# A helical minibinder against a putative DNA packaging protein

The starting design is a 94-residue minibinder with three helices, which lays mainly its second and third helices against the target, a putative DNA packaging protein (possibly one domain of it). All structures and binding effects here are computed, not measured.

Target sequence: MILSVDEVKNYLRVDYDEDDILIQDLIESAEDYLYNATGKKFTEKNKLAKRYCLALVYDWYKDKGMNIRATKNTTVSEKVKYTLQSILLQLKFCKEEDT

Starting design: QKKKQQKLQQEIRQILQQIIKVQKQQQKEEGPDPDPETQILIELFETYMKEFYDERASSMSIKNLEKLKQELKKLLKFYKKSSKGSSFFFFFFN

Predicted starting complex, target first:
Amino acid sequence: MILSVDEVKNYLRVDYDEDDILIQDLIESAEDYLYNATGKKFTEKNKLAKRYCLALVYDWYKDKGMNIRATKNTTVSEKVKYTLQSILLQLKFCKEEDT
Amino acid sequence: QKKKQQKLQQEIRQILQQIIKVQKQQQKEEGPDPDPETQILIELFETYMKEFYDERASSMSIKNLEKLKQELKKLLKFYKKSSKGSSFFFFFFN
């Protein structure tokens, strides 16, 4: 696990528990997306992978009430989308020891 | 070879610094209640630059560094257009 629910809640300044299940699902979806795109499983030691997943979760969470992955890939802001595509190249070719 | 790799790494860091500068300028223009997206992206690029500077760039081949440089140049152009986009461009030409 790269991110915890508590870490995401602190970053998003969410101080209530009603969205914990949604946030957990978004974290898992972001980690799965990164794995499918890179072929690598990252840990919290990789700060860039952590920031990558956080950016995805933030973008999806701000549109809460939408279906997580099927629609959010089309509704991710273009700025976030292009940024993450660029970073994906770096994450894909990092050393195994940096995962 | 090593000199060429270091040159590419320096160019890439300069592009990342420019992206961060554009984003920080946009954050100032958003005022005292800025969009959290802008701060998230600034922190992401600051992490990217630090990791790239310290370790990851040294493991990439010259071919992959050139590819990364081209992708970041495109991204910088996108950010410059996006930050000066509809609001600034609209006022200037209307």

Along binder helix 2, Ile40 rests on target Tyr11, Ala55 and Tyr58, Glu43 forms a salt bridge with target Arg51, and Leu44 and Tyr48 both touch target Ile87. The next loop passes target Cys94 and Asp98, while helix 3 lies against target Lys79, Tyr82, Thr83 and Leu89.

Each mutant is built on and compared with the reference, the best design up to that point.

## 1. Thr38→Tyr, Arg56→Asp

Thr38→Tyr with Arg56→Asp is expected to strengthen the complex. In helix 2, Thr38 has no lasting contact, and tyrosine only grazes target Val76 and Lys79. In the loop, Arg56 lies against target Gln90 and Cys94, whereas aspartate just brushes target Lys95. Binder Met60 and Asn64 also settle onto target Phe93, which may matter more than either light touch. Both mutations enter the reference.

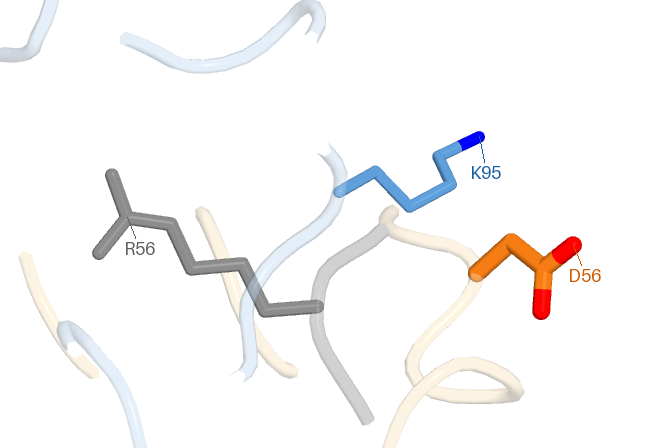
Arg56→Asp near target Lys95, with the old binder laid onto the new pose, the old side chain gray, the new one orange and the target blue. Throughout, dashed lines are the polar contacts of just the one model drawn; some don't hold up in repeat predictions, and the text doesn't count them.

## 2. Ile19→Met, Tyr48→Gln, Glu55→Lys

Judged against the reference, this mutant's predicted hold is far firmer. Gln48 in helix 2 keeps the tyrosine's packing on target Leu48, Ile87 and Gln90 and adds hydrogen bonds to target Ser86 and Gln90, so an amide seems to suit this partly polar patch. Lys55 replaces a like charge beside target Asp98 with an opposite one. Met19 in helix 1 reaches target Ser86, where isoleucine had no steady partner. The pose shifts and the credit cannot be divided; all three are carried forward.

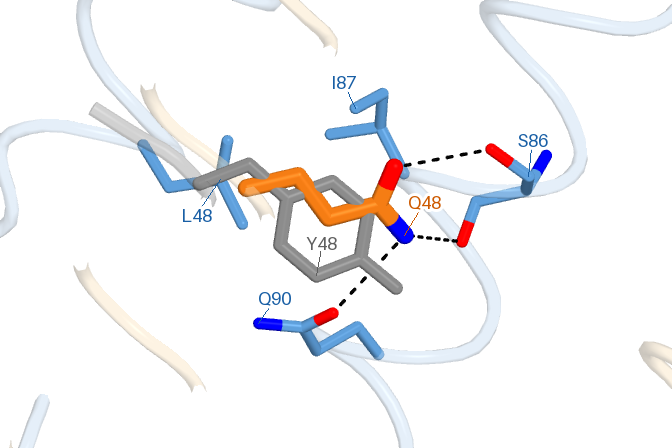
Tyr48→Gln with target Leu48, Ser86, Ile87 and Gln90.

## 3. Leu44→Glu, Tyr79→Phe, Ser82→Glu

With these three mutations, the binder is predicted to fall far behind the reference, and no reliable pose emerges. In the reference, Leu44 sits among target Arg51, Ala55, Thr83 and Ile87, while Tyr79 and Ser82 of helix 3 touch target Tyr82. Burying a carboxylate in the leucine's largely nonpolar site is a plausible cost, though the other mutations may contribute.

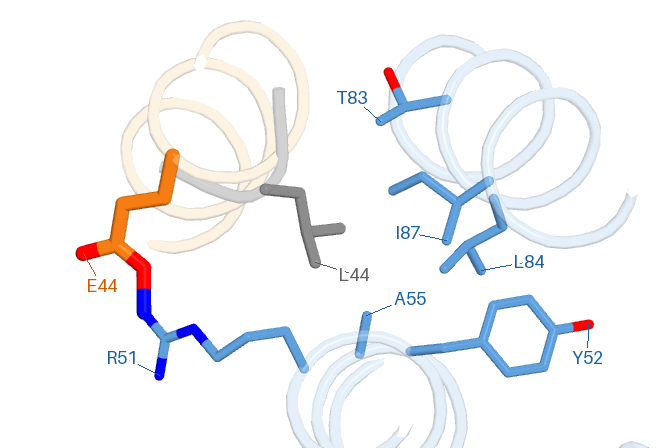
Leu44→Glu among target Arg51, Tyr52, Ala55, Thr83, Leu84 and Ile87.

## 4. Leu44→Val, Asp56→Ile, Asn64→Ser, Leu68→Thr

Predicted binding drops sharply with this set, leaving the placement uncertain. Valine is shorter than Leu44, and isoleucine cannot make Asp56's side-chain hydrogen bond to target Gln90. In helix 3, smaller residues replace Asn64, which touches target Phe93, and Leu68, which covers target Leu89, Gln90 and Phe93. Several supports may be weakened at once.

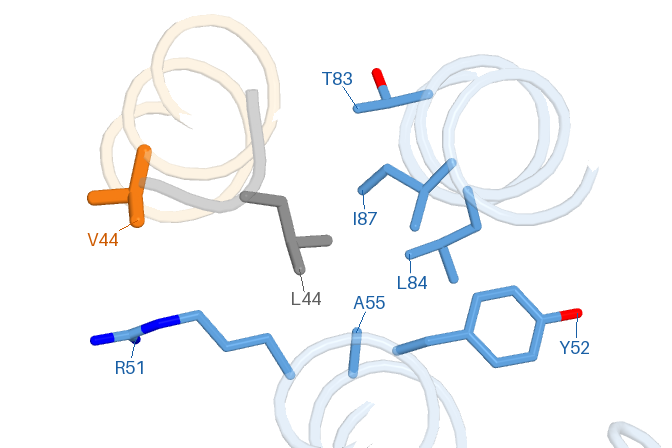
Leu44→Val among target Arg51, Tyr52, Ala55, Thr83, Leu84 and Ile87.

## 5. Asp35→Asn, Leu44→Phe

Engineered into the reference, Asp35→Asn and Leu44→Phe loosen modelled binding. Neutralizing loop residue 35 removes its salt bridge to target Lys79. Phe44 keeps the leucine's partners and adds target Leu84, but the pose shifts and helix 1 loses contacts with target Thr83 and Ser86. Either the lost charge or the bulkier ring could be responsible, and neither is kept.

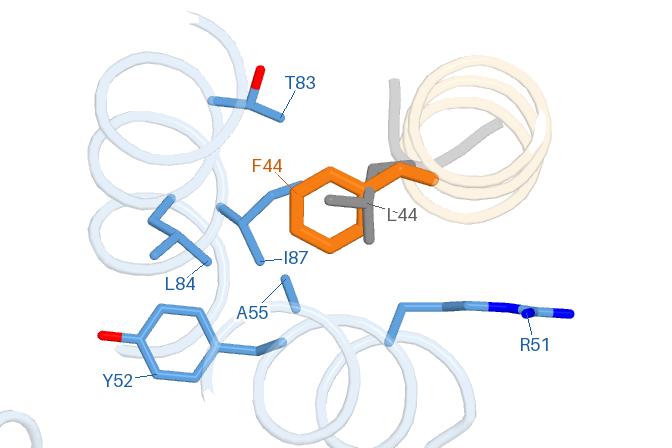
Leu44→Phe among target Arg51, Tyr52, Ala55, Thr83, Leu84 and Ile87.

## 6. Asp33→Lys

Asp33→Lys is expected to make the complex stronger. Neither side chain at this loop position steadily touches the target. Elsewhere, binder Leu44 gains target Leu84 and binder Thr47 gains target Lys47, while Met19, Tyr38 and Gln48 of the binder each lose a contact. These exchanges do not clearly explain the gain. Lys33 joins the reference.

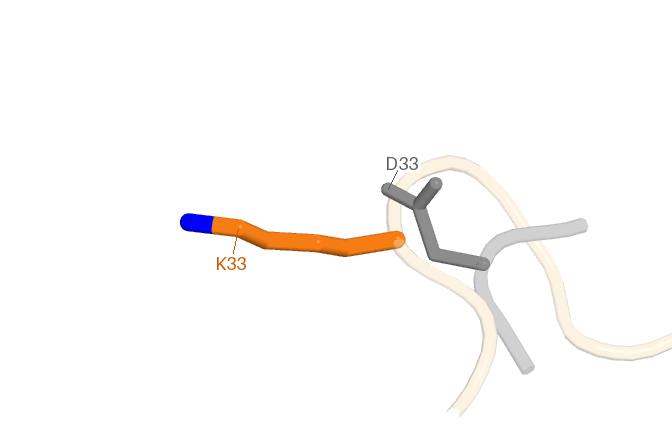
Asp33→Lys, with no target residue close enough to be drawn.

## 7. Gln26→Trp, Phe52→Asn, Ser87→Thr, Phe91→Arg

Beside the reference, this mutant has a far looser predicted grip. Trp26 in helix 1 gains packing on target Lys79, but Asn52 in helix 2 gives up the phenylalanine's contact with target Gln90. In helix 3, position 87 loses a faint touch on target Glu78, and position 91 stays unengaged. As the pose shifts, binder Glu43 loses its salt bridge to target Arg51 and binder Leu44 leaves target Thr83 and Leu84. These central losses probably outweigh the peripheral gains.

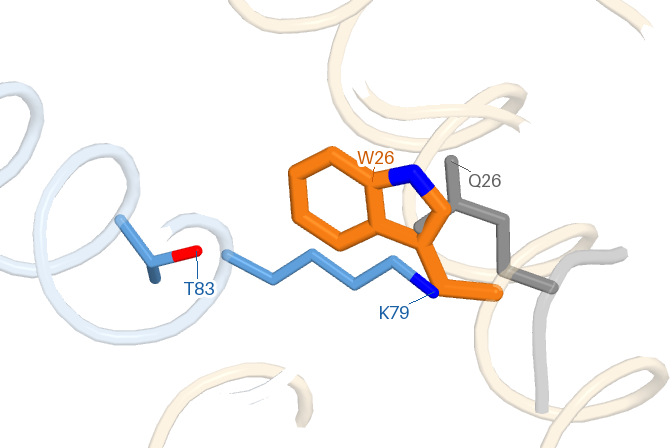
Gln26→Trp near target Lys79 and Thr83, with the old binder laid onto the new pose.

## 8. Leu44→Arg

Carrying Leu44→Arg, the binder is predicted to perform far below the reference, with no dependable pose. This single mutation isolates position 44, where leucine fits among target Arg51, Ala55, Thr83, Leu84 and Ile87. Arginine probably brings too much length and charge to a mostly nonpolar pocket already bordered by a positive residue.

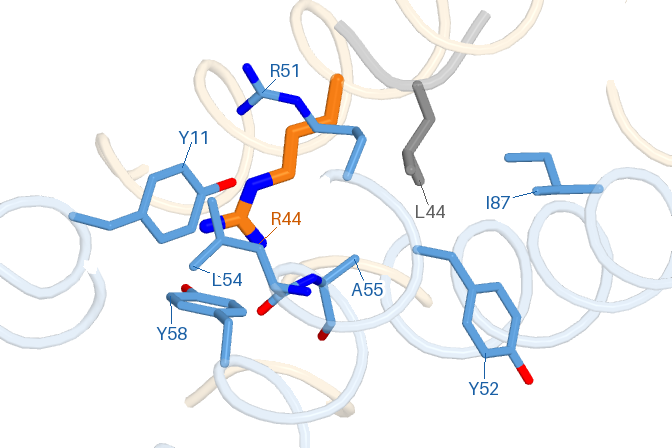
Leu44→Arg laid onto the earlier pose, near target Tyr11, Arg51, Ala55, Tyr58 and Ile87.

## 9. Lys55→Gln, Ser82→Gln

Computed binding goes down with this pair. Gln55 trades the lysine's contact with target Asp98 for packing and a hydrogen bond to the backbone of target Cys94, and neighboring Asp56 loses its hydrogen bond to target Gln90. Gln82 only skims target Tyr82, where serine had no steady contact. The loop seems better served by a positive charge at 55, and Lys55 stays.

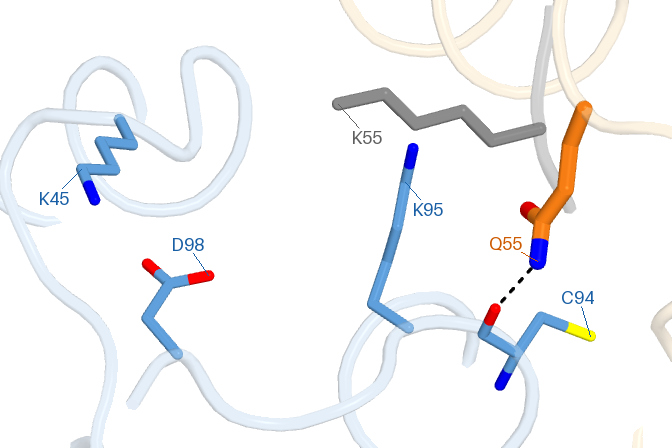
Lys55→Gln with target Lys45, Cys94, Lys95 and Asp98.

## 10. Gln48→Arg, Glu71→Arg, Tyr79→Ile

Added to the reference, these mutations greatly weaken predicted binding and leave no trustworthy pose. Arginine may be too long to reproduce Gln48's hydrogen bonds to target Ser86 and Gln90. In helix 3, Glu71 lies against target Leu89, while Tyr79 has no steady partner in this reference. Position 48 is a plausible cause, but it is not isolated.

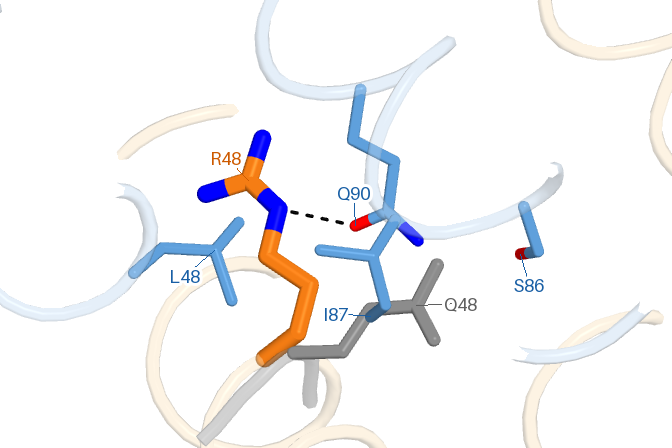
Gln48→Arg with target Leu48, Ser86, Ile87 and Gln90.

## 11. Leu44→Tyr, Ser59→Ala, Tyr79→Trp

This combination is expected to weaken the complex severely, and its pose is unresolved. Tyrosine puts a ring and a hydroxyl into Leu44's pocket, which may accommodate neither well. Ala59 alters a loop residue that touches target Lys95, and Trp79 enlarges one with no steady contact, so the blame may be shared.

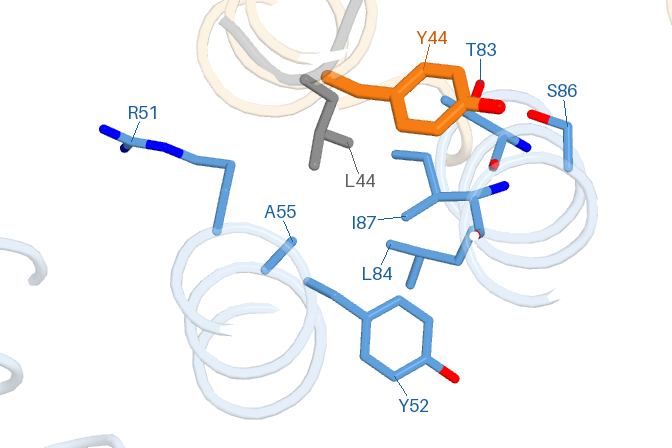
Leu44→Tyr laid onto the earlier pose, near target Arg51, Tyr52, Ala55, Thr83, Leu84 and Ile87.

## 12. Leu44→Trp

Compared with the reference, Leu44→Trp has a much weaker computed hold and no credible placement. Tryptophan is hydrophobic and is the only mutation, so nonpolar character alone is evidently not enough. Its double ring probably exceeds the room that leucine fills between target Arg51, Leu84 and Ile87.

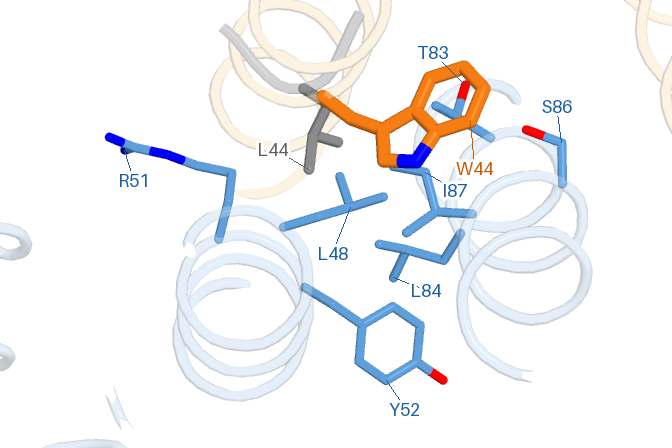
Leu44→Trp laid onto the earlier pose, near target Leu48, Arg51, Tyr52, Thr83, Leu84 and Ile87.

## 13. Glu43→Asp, Leu44→Ile

With Glu43→Asp and Leu44→Ile, the binder is predicted to trail the reference badly, without a settled pose. Both look conservative. However, aspartate shortens the side chain that forms the salt bridge to target Arg51, and isoleucine moves the branch closer to the backbone. Reach and shape appear to matter here, although their effects cannot be separated.

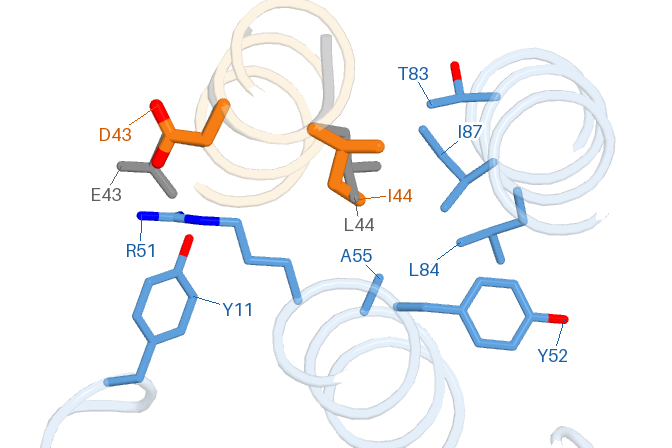
Glu43→Asp and Leu44→Ile near target Tyr11, Arg51, Ala55, Thr83, Leu84 and Ile87.

## 14. Leu41→Pro

Modelled binding falls steeply with Leu41→Pro. Leucine rests on target Val80 and Thr83, whereas proline makes no lasting contact and the binder adopts a different pose. Proline also lacks the backbone hydrogen that a helix relies on, so it may distort helix 2.

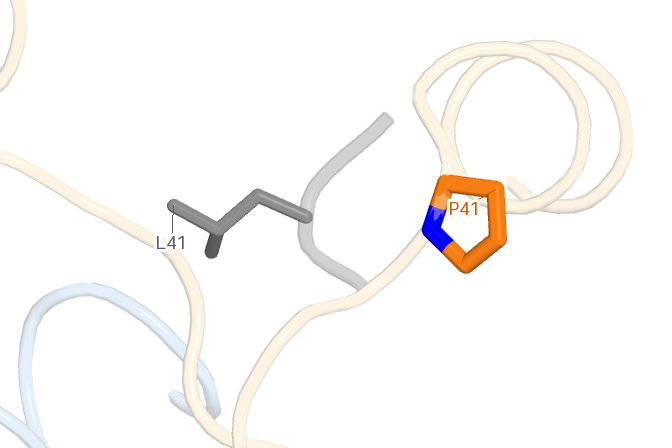
Leu41→Pro, with the old binder laid onto the new pose and no target residue close enough to be drawn.

## 15. Ile40→Leu, Thr47→Leu, Lys55→Ser, Phe91→Tyr

Built into the reference, these mutations loosen predicted binding considerably. Leu40 keeps target Tyr58 and adds target Ala55 and Val80, Leu47 retains the threonine's partners, and position 91 remains out of contact. Ser55 loses target Asp98, and the pose shifts. That loss fits a preference for lysine at 55, but the contacts do not account for so large a drop.

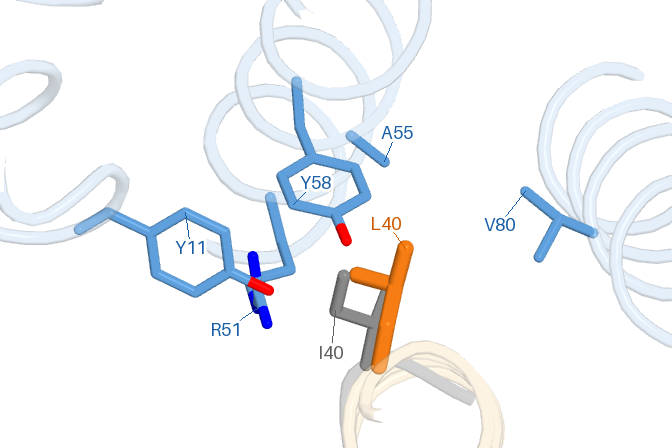
Ile40→Leu with target Tyr11, Arg51, Ala55, Tyr58 and Val80.

## 16. Glu37→Gln, Gln39→Glu, Leu75→Ala, Phe78→Tyr

These four mutations are expected to strengthen the complex greatly. In helix 2, Glu37 forms a salt bridge with target Lys62 but sits near the like charge of target Asp59. Neutral Gln37 instead lies on target Tyr58 and hydrogen-bonds to target Lys79, while previously unengaged position 39 reaches target Tyr11.

In helix 3, position 75 moves from target Tyr82 and Ser86 to Thr83. Position 78 swaps a faint touch on target Tyr82 for packing on target Lys79 and Thr83. The pose shifts, and the preceding binder loop at Pro34 and Asp35 hydrogen-bonds to target Arg13 and Tyr58. Charge relief and the smaller Ala75 may allow this reseating, though no mutation is isolated. All four are kept.

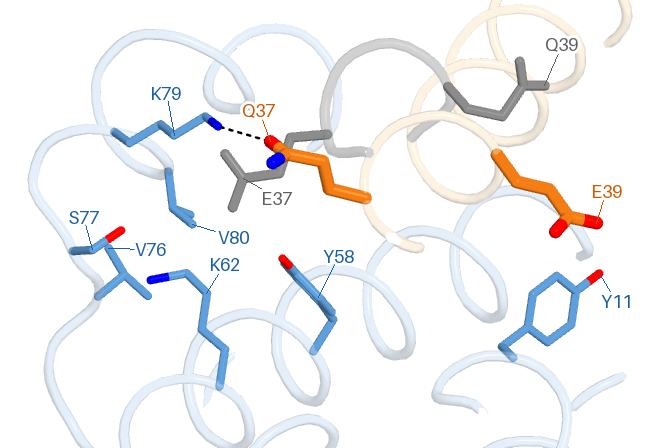
Glu37→Gln and Gln39→Glu near target Tyr11, Tyr58, Lys62, Lys79 and Val80.

## The best design

Mutant 16 is the best overall, combining the mutations of mutants 1, 2, 6 and 16. It is predicted to bind far better than the starting design, with a confidently modelled interface.

Final sequence: QKKKQQKLQQEIRQILQQMIKVQKQQQKEEGPKPDPQYEILIELFETQMKEFYDKDASSMSIKNLEKLKQELKKALKYYKKSSKGSSFFFFFFN

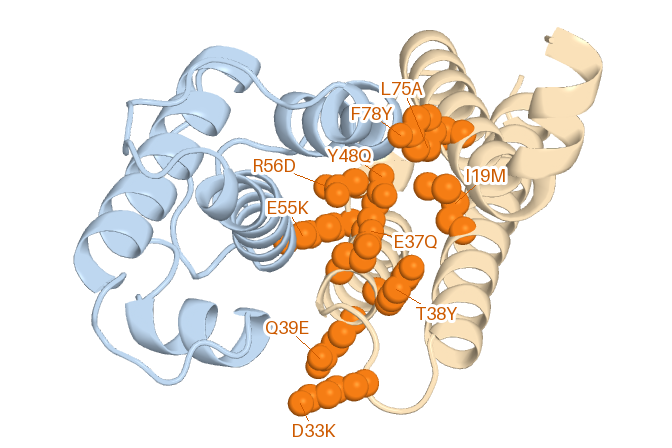
The final complex, with the target pale blue, the binder pale orange and side chains that differ from the start as orange spheres.

## What the target wants from a binder

The predictions favor an unbroken helix 2 with leucine at 44, seated among target Arg51, Tyr52, Leu84 and Ile87. Around it, they favor nonpolar Ile40 against target Tyr11 and Tyr58, Glu43 with the reach to pair with target Arg51, and a Gln48 amide bonding to target Ser86 and Gln90.

At the edges, the favored design has neutral Gln37 near target Lys79, aromatic Phe52 on target Gln90, positive Lys55 beside target Asp98, and Met60 and Asn64 on target Phe93. Small Ala75 and aromatic Tyr78 and Tyr79 gather around target Thr83. These preferences come from grouped mutations or contacts alone and are less certain.

The predictions most clearly disfavor arginine or tryptophan at 44 and proline at 41. Every other mutant that replaces Leu44, and each that removes Lys55, also fares worse, even when it adds contacts.